# Nanobody mutations at the surface of a Micrococcales N-acetyltransferase

Target, an N-acetyltransferase from Micrococcales: MSLNCQLPWYGPIVRIEPEPVIVASTVILRPWCAQDVTALTEIYRDPVSMQYIDVPQPYDANRATEFVLRAAGSRAAGTAFHYAVTLPDADTVLGSAYLHNIATSEVASDVSFLIHPRHRGRGWATAALVALSDAALHAGFRHIYARIDPSNSASESVVARAGFSRLRVEEGEVCWSRP

Starting nanobody (VHH): AVQLQASGGGFVQPGGSLRLSCAASGFTVSFEAMGWFRQAPGKEREFVSAINVSDSKTYYADSVKGRFTISRDNSKNTVYLQMNSLRAEDTATYYCARLWHPFGIVRRYHYDVDVWGQGTQVTVSS

Modelled complex:
């Protein structure tokens, strides 16, 4: 009904939500579910990737279960959109991709991704990033940002191949954007 | 029910100090990234400080770096913001927050807030 348009996050809400299932040529992005708890624990125990991500270790099934619940809540609230990156027809979970840090005034979102180490080097991170970024722009976001630690050259290569342009360094990270 | 209760605000002269407290209930602060934000009248709410979950590394907005210190006391389930060398520009309502990216990613531009505390007013004036 009536909304209070004078508050920073309580102004007129244009709900921007990408499709919950995104089908791309080599991967499918879908919501996380309870059956994914084991895959989540495997993804978020990889110590090389975790040097860039602040998670408790060991990442156990209770944390993974809470992640699935919070991800569903965040989608319902429109504050973040989390996807399992999977292979078609195999239901193999390759990793995670998500939109977060949504800026309503700029109509923008950050995008992040993490592919399990045993699935890297196959172009799947790039495929997931392109698919999610395309879906986000189609859904109405004007800008999609990827923020990459400058020491993480593998992730910078992924965002470059996904068509992101290098903008600037902010707070010790390289900011990349599409468009 | 998850709740955050911020307190410790007040009036202080420029150059003075205050310590804000944020008592948490319904969860354990050592298992979450936690942060402080502030909002001056007529301005957007802005990031002040954060403490991550994995190794308690701390992060600060450039405007407060060197003057403010975030910490936590796990025995009291409480997060603190020690504010020294206060300036008129620090006048704002201060909010504590539970930061959530699903894995506790804590950086100025990568945080999501899933629980806000009530604000506490800090006024710095001569």
């Amino acid at each position: 009904m009536s909304l209070n348009c004078q508050l920073p996050w309580y102004g007129p809400i244009v709900r921007i939500e990408p499709e919950p299932v995104i089908v791309a040529s080599t991967v499918i992005l879908r919501p996380w579910c309870a059956q994914d708890v084991t895959a989540l624990t495997e993804i978020y125990r990889d110590p090389v990737s975790m040097q860039y991500i602040d998670v408790p270790q060991p990442y156990d099934a209770n944390r993974a279960t809470e992640f699935v619940l919070r991800a569903a809540g965040s989608r319902a609230a429109g504050t973040a959109f989390h996807y399992a990156v999977t292979l078609p027809d195999a239901d193999t979970v390759l990793g995670s991709a998500y939109l977060h840090n949504i800026a309503t005034s700029e109509v923008a979102s950050d995008v992040s991704f993490l592919i399990h180490p045993r699935h890297r080097g196959r172009g799947w991170a790039t495929a997931a990033l392109v698919a999610l970024s395309d879906a986000a722009l189609h859904a109405g976001f004007r800008h999609i940002y990827a923020r990459i630690d400058p020491s993480n050259s593998a992730s910078e290569s992924v965002v470059a191949r996904a068509g992101f342009s290098r903008l600037r360094v902010e707070e010790g990270e390289v900011c990349w954007s599409r468009p | 029910a998850v709740q955050l209760q911020a307190s410790g605000g007040g009036f202080v002269q420029p150059g003075g100090s205050l310590r804000l407290s944020c008592a948490a209930s319904g969860f354990t602060v050592s298992f979450e990234a936690m942060g402080w934000f502030r909002q001056a009248p007529g301005k957007e709410r802005e990031f002040v400080s954060a403490i991550n979950v994995s190794d308690s590394k701390t992060y600060y907005a450039d405007s407060v770096k060197g003057r403010f210190t975030i910490s936590r006391d796990n025995s009291k389930n409480t997060v603190y913001l020690q504010m020294n060398s206060l300036r008129a520009e620090d006048t704002a309502t201060y909010y504590c927050a539970r930061l959530w990216h699903p894995f506790g990613i804590v950086r100025r531009y990568h945080y999501d807030v899933d629980v806000w505390g009530q604000g506490t007013q800090v006024t710095v004036s001569s």

The target site combines a loop running from Ile53 to Pro56, a helix bearing Arg63, Phe67 and Arg70, strand residues His82 and Tyr98, and an acidic patch around Glu171 and Glu173. All structures and binding effects here come from computation, with no experimental measurement behind them.

Each design mutates the parent, the best nanobody so far. Residues are numbered sequentially along each chain, without an antibody numbering scheme.

## N52Y

Binder Asn52, in CDR2, rests against target Asp54. What happens when it becomes tyrosine?

Prediction: The design comes out behind the parent. No reliable pose emerges, so it is only an inference that the ring is too bulky here.

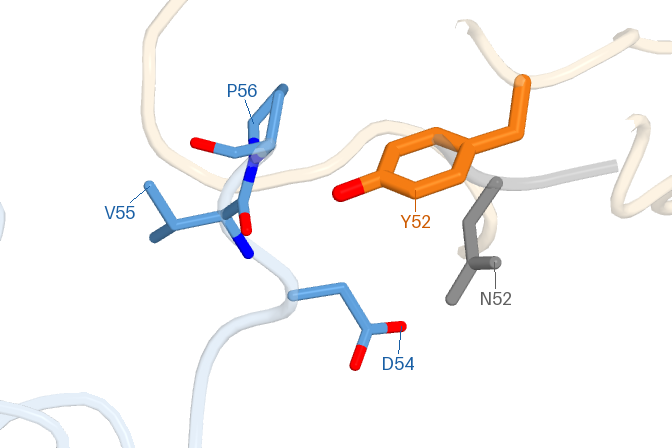
N52Y beside target Asp54, Val55 and Pro56, with the old side chain gray, the new one orange and target residues blue. Throughout, dashed lines are the polar contacts of just the one model drawn; the text counts only contacts that most of the models share.

## N52H

How does histidine fare in place of the same Asn52, against target Asp54?

Prediction: The effect is negative. The histidine hydrogen-bonds to target Asp54, but binder Ser54 loses a hydrogen bond to that residue. A ring at position 52 may disturb the fit of CDR2.

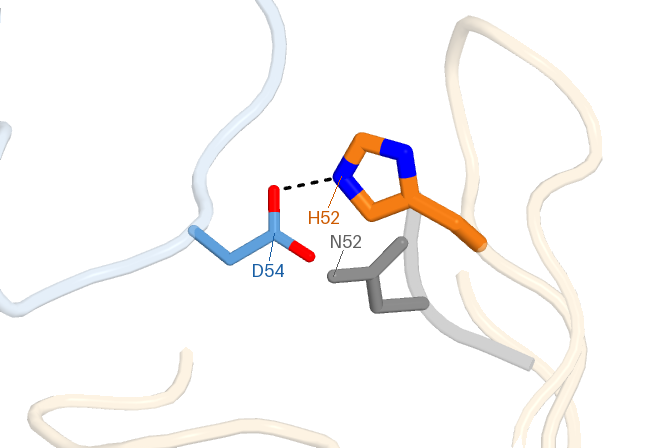
N52H beside target Asp54.

## S54W

Binder Ser54 hydrogen-bonds to target Asp54 through both backbone and side chain. What does tryptophan do here?

Prediction: It is expected to reduce affinity. The binding geometry is uncertain, but a large indole in place of a small hydroxyl may crowd the target loop.

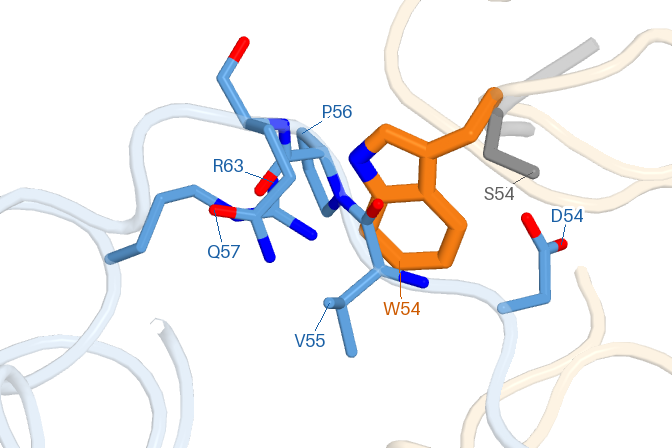
S54W laid onto the parent's pose, near target Asp54, Val55, Pro56, Gln57 and Arg63.

## N52D + R108Y

Binder Asn52 touches target Asp54, and Arg108 in CDR3 lies against target Glu171. What if they become aspartate and tyrosine?

Prediction: The pair is inferior by the score and has no dependable pose. Adding a negative charge and removing a positive one, both beside target acids, could each contribute.

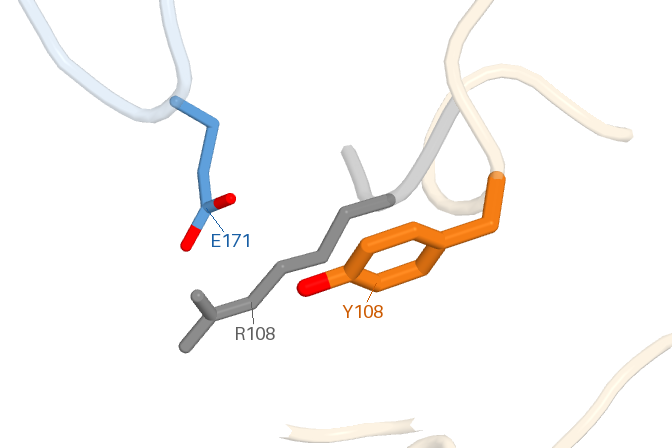
R108Y beside target Glu171.

## W100H + D112Y

In CDR3, Trp100 contacts target Arg70, Ala71 and His82, while Asp112 hydrogen-bonds to the backbone of target Asn101. How do histidine and tyrosine compare?

Prediction: The effect is strongly negative, and the binder cannot be placed with confidence. A smaller packing surface at 100 or the missing carboxylate at 112 might be responsible.

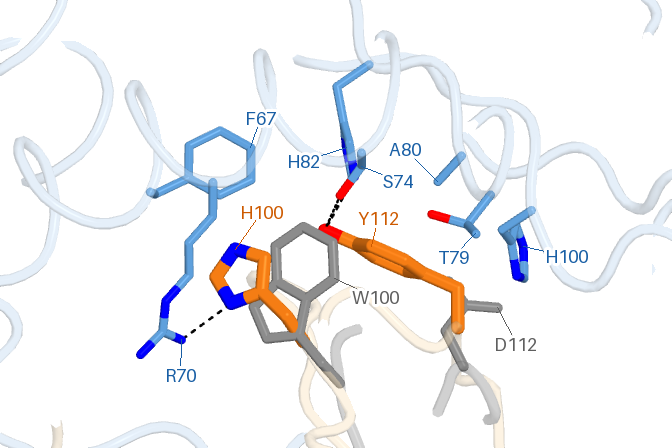
W100H + D112Y among target Phe67, Arg70, His82 and His100.

## V53I + G104R + H110A

Binder Val53 lies along target Asp54, Val55 and Pro56, with a backbone hydrogen bond to Asp54. In CDR3, Gly104 grazes target Asp54, and His110 meets target Arg147 and hydrogen-bonds to Glu173. What follows from isoleucine, arginine and alanine?

Prediction: The design is about level with the parent, which stays. The isoleucine keeps the backbone bond and the Pro56 contact, the arginine forms a backbone-to-backbone bond with target Tyr52, and the alanine only brushes target His100. Gains and losses may cancel.

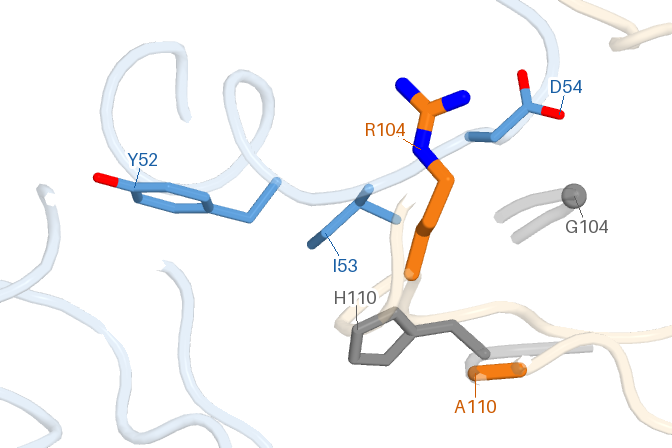
G104R + H110A, with the parent laid onto the new pose, and target Tyr52, Ile53 and Asp54.

## E32D + F103R + G104W

Glu32 in CDR1 forms salt bridges with target Arg63 and Arg70 but sits near the like-charged Glu66. Binder Phe103 rests on target Tyr44 and Ile53, and binder Gly104 skims target Asp54. What do aspartate, arginine and tryptophan bring?

Prediction: The design comes out ahead and becomes the parent. In a shifted pose, binder Asp32 keeps the Arg70 bridge without approaching Glu66. Binder Arg103 touches target Ile53 and hydrogen-bonds to target Tyr98 and Ser112, while Trp104 hardly reaches target Tyr52. Binder His101 gains contact with target Tyr44 and Phe67, and Pro102 trades its packing for a backbone bond with target Asp54. Less repulsion and new hydrogen bonds may help, but no single mutation can be credited.

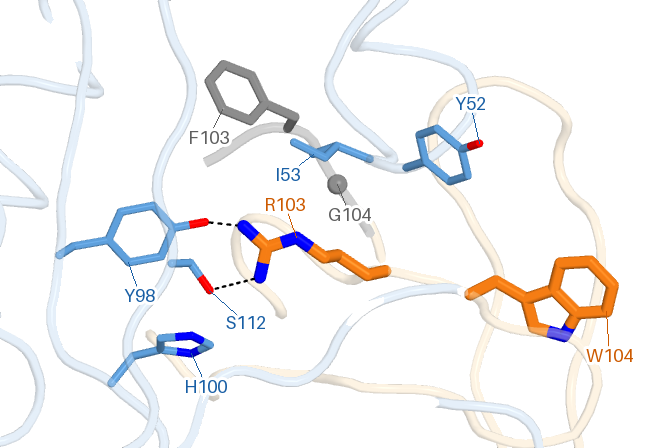
F103R + G104W, with the parent laid onto the new pose, near target Tyr52, Ile53, Tyr98 and Ser112.

## R107E

Binder Arg107 now only brushes target Glu171 and Gly172. What does reversing its charge do?

Prediction: Glutamate is expected to reduce affinity. It makes no lasting target contact, so direct contacts explain little, though longer-range repulsion from the acidic patch is plausible.

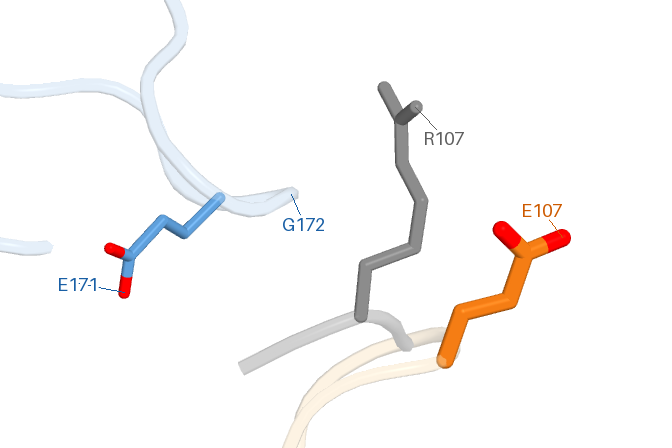
R107E near target Glu171 and Gly172.

## V29I + D112G

Val29 in CDR1 has no stable target contact, while binder Asp112 now touches and hydrogen-bonds to target His100. How do isoleucine and glycine fare?

Prediction: The design falls far behind, with no trustworthy pose. Glycine may remove a polar anchor and loosen CDR3, although an effect of V29I cannot be excluded.

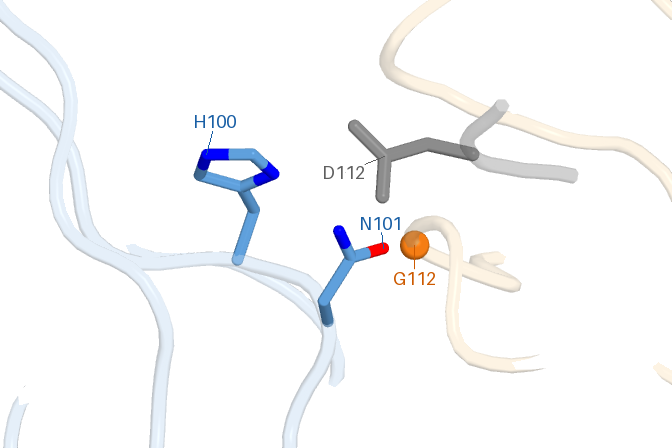
D112G beside target His100 and Asn101.

## S54P + D112Y

Binder Ser54 hydrogen-bonds to target Asp54, and binder Asp112 to target His100. What if proline and tyrosine replace them?

Prediction: A large negative effect results, and the pose is unresolved. Proline lacks serine's hydroxyl and backbone NH, and tyrosine replaces a compact acid with a bulky ring. Either could be costly.

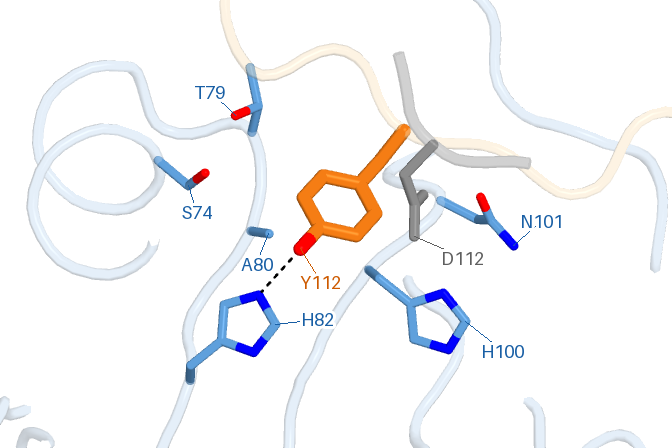
D112Y near target Ser74, His82, His100 and Asn101.

## H101E

Binder His101 sits against target Tyr44 and Phe67. How does glutamate compare?

Prediction: It is far inferior by the score, even though it touches target Tyr44 and hydrogen-bonds to both Tyr44 and Tyr98. Stripping water from a carboxylate in these aromatic surroundings probably costs more than the bonds return.

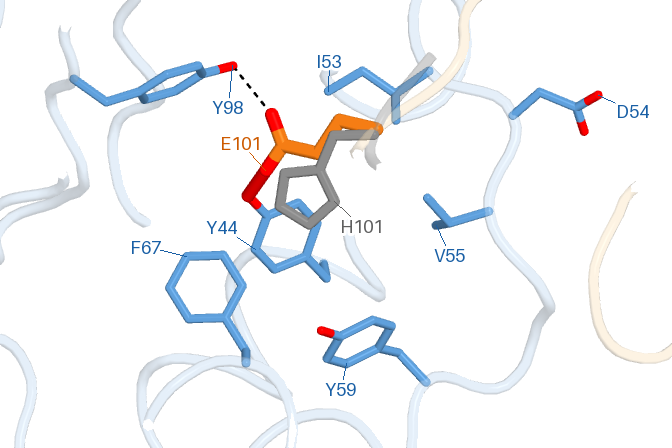
H101E among target Tyr44, Ile53, Phe67 and Tyr98.

## W100F + W104L

Binder Trp100 contacts target Phe67, Arg70, Ala71 and His82, while Trp104 just grazes target Tyr52. What happens with phenylalanine and leucine?

Prediction: The effect is positive, and both mutations carry forward. Phe100 keeps the same partners. Leu104 settles against target Tyr52, Ile53 and Asp54, bonding backbone to backbone with Tyr52, and the backbone of binder Leu99 gains a hydrogen bond to target Arg70. The smaller side chains may seat CDR3 better, though their separate contributions are unknown.

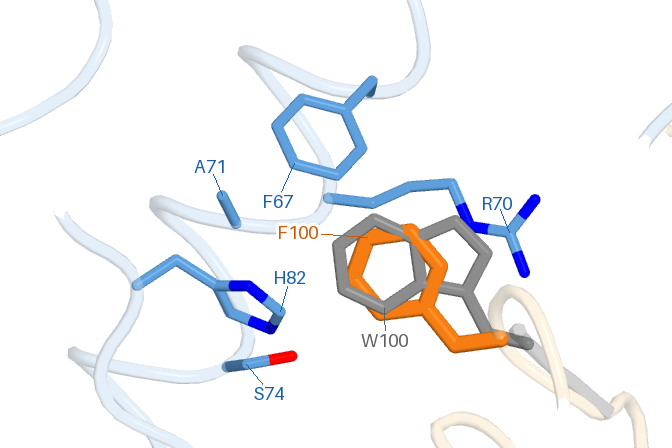
W100F among target Phe67, Arg70, Ala71 and His82.

## F100D + H101F + V106Y

Binder Phe100 occupies that same pocket, His101 touches target Tyr44, Val55, Tyr59 and Phe67, and binder Val106 has no persistent partner. What comes of aspartate, phenylalanine and tyrosine?

Prediction: The design comes out far behind, in a shifted pose. Binder Asp100 only skims target Ser74, Ala80 and His82, and the Leu99 bond disappears. Phe101 keeps the histidine's partners and adds target Pro56, while Tyr106 stays unengaged. Lost aromatic packing at 100 is the likeliest cause, but it is not isolated here.

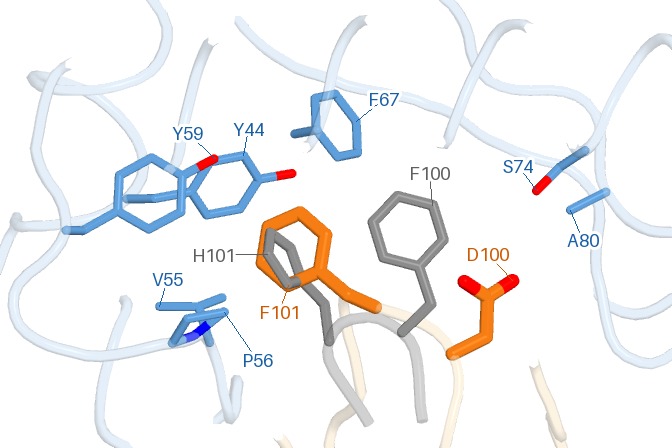
F100D + H101F near target Tyr44, Val55, Phe67, Ser74 and Ala80.

## F100I

What if isoleucine alone replaces binder Phe100 against target Phe67, Arg70, Ala71 and His82?

Prediction: Affinity is expected to drop sharply. Of those contacts only Arg70 remains, and binder Leu99 loses its backbone bond. Hydrophobicity alone seems insufficient, as the pocket appears to need the reach and flat face of an aromatic ring.

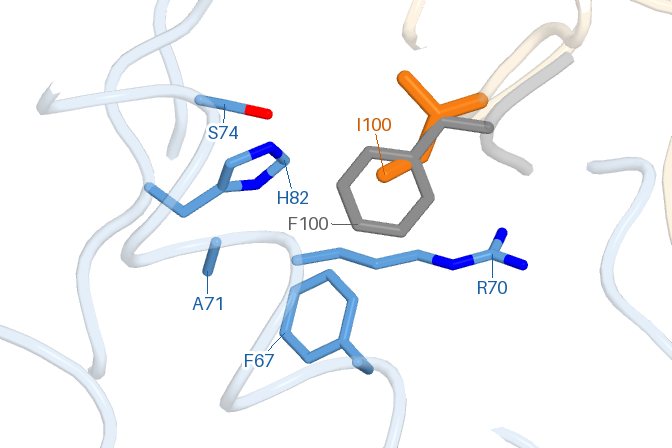
F100I among target Phe67, Arg70, Ala71 and His82.

## D55G

Asp55 in CDR2 lies close to another acid, target Asp54. What does glycine do in its place?

Prediction: The design is far superior by the score and becomes the parent. Gly55 has no regular target contact, but binder Phe31 now reaches target Pro56, and binder His101 hydrogen-bonds to target Tyr44 and touches His82. Binder Asn52 and Ser54 lose their contacts with target Asp54. Relief of charge repulsion, perhaps with added backbone freedom, probably outweighs those losses.

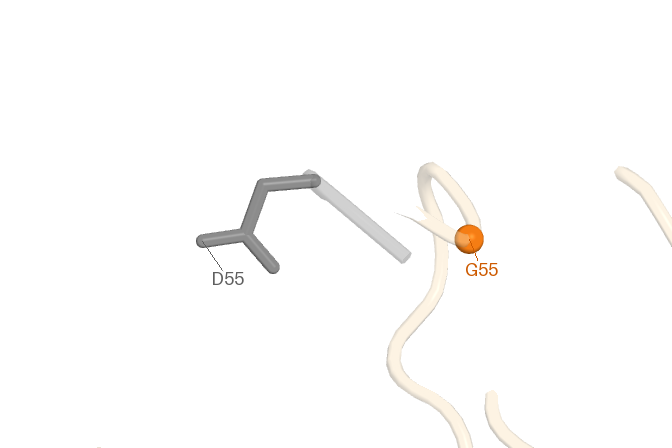
D55G, with the parent laid onto the new pose and no target residue near enough to draw.

## D112Y + D114E

Binder Asp112 hydrogen-bonds to the backbone of target Asn101, and binder Asp114 forms a salt bridge with target Arg70. How do tyrosine and glutamate compare?

Prediction: The effect is strongly negative. Tyr112 lies against target His100 and Asn101 without the hydrogen bond, while Glu114 keeps the bridge. Binder Arg98 and Arg103 gain salt bridges, but Phe100, His101 and Arg103 each lose some packing. The lost bond and a disturbed CDR3 fit may explain the result, with either mutation contributing.

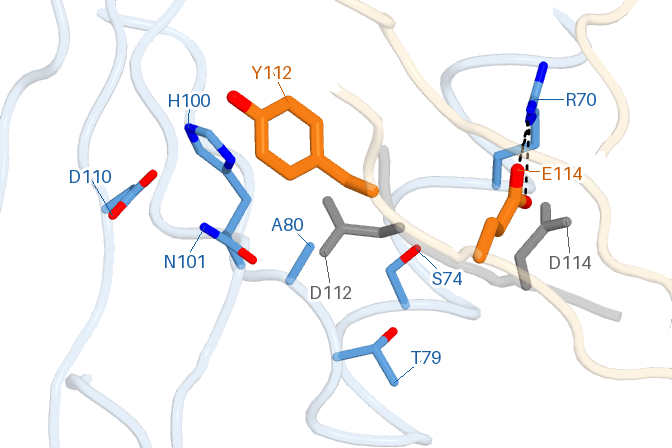
D112Y + D114E near target Arg70, Ser74, His100 and Asn101.

## Which design is best overall?

The best carries E32D + D55G + W100F + F103R + G104L. It comes out far ahead of the start in the prediction, with a confidently modelled interface.

Final sequence: AVQLQASGGGFVQPGGSLRLSCAASGFTVSFDAMGWFRQAPGKEREFVSAINVSGSKTYYADSVKGRFTISRDNSKNTVYLQMNSLRAEDTATYYCARLFHPRLIVRRYHYDVDVWGQGTQVTVSS

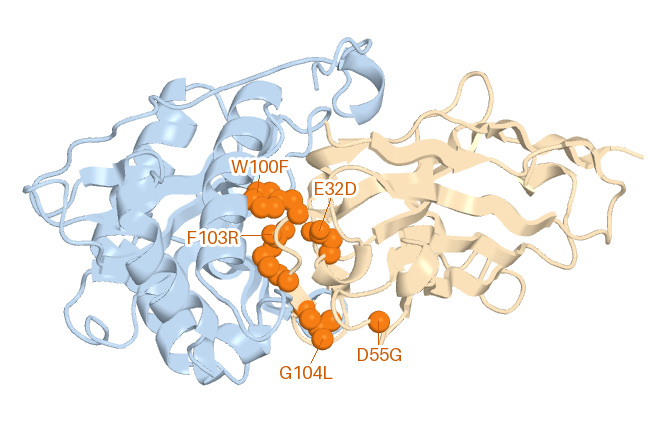
The whole final complex, with the target pale blue, the binder pale orange and side chains that differ from the start as orange spheres.

## What does this target want from a binder?

The predictions favor an interface carried by CDR3. Binder position 100 suits a hydrophobic aromatic ring against target Phe67, Arg70, Ala71 and His82, and histidine at 101 offers both packing and a hydrogen bond to target Tyr44. Arginine at 103 and leucine at 104 fit near target Tyr98 and Tyr52, respectively, although each arrives alongside other mutations.

Around this core, the predictions favor complementary charge. Binder Asp32 and Asp114 pair with target Arg70, arginines at 107 and 108 suit the acidic patch, and glycine does much better than aspartate at 55, near target Asp54. Binder Asp112 seems worth keeping, since every design replacing it falls far behind, though none changes it alone.

The predictions disfavor bulky rings at binder positions 52 and 54, isoleucine at 100, and acids at 101 and 107. An added hydrogen bond or salt bridge does not by itself improve predicted affinity.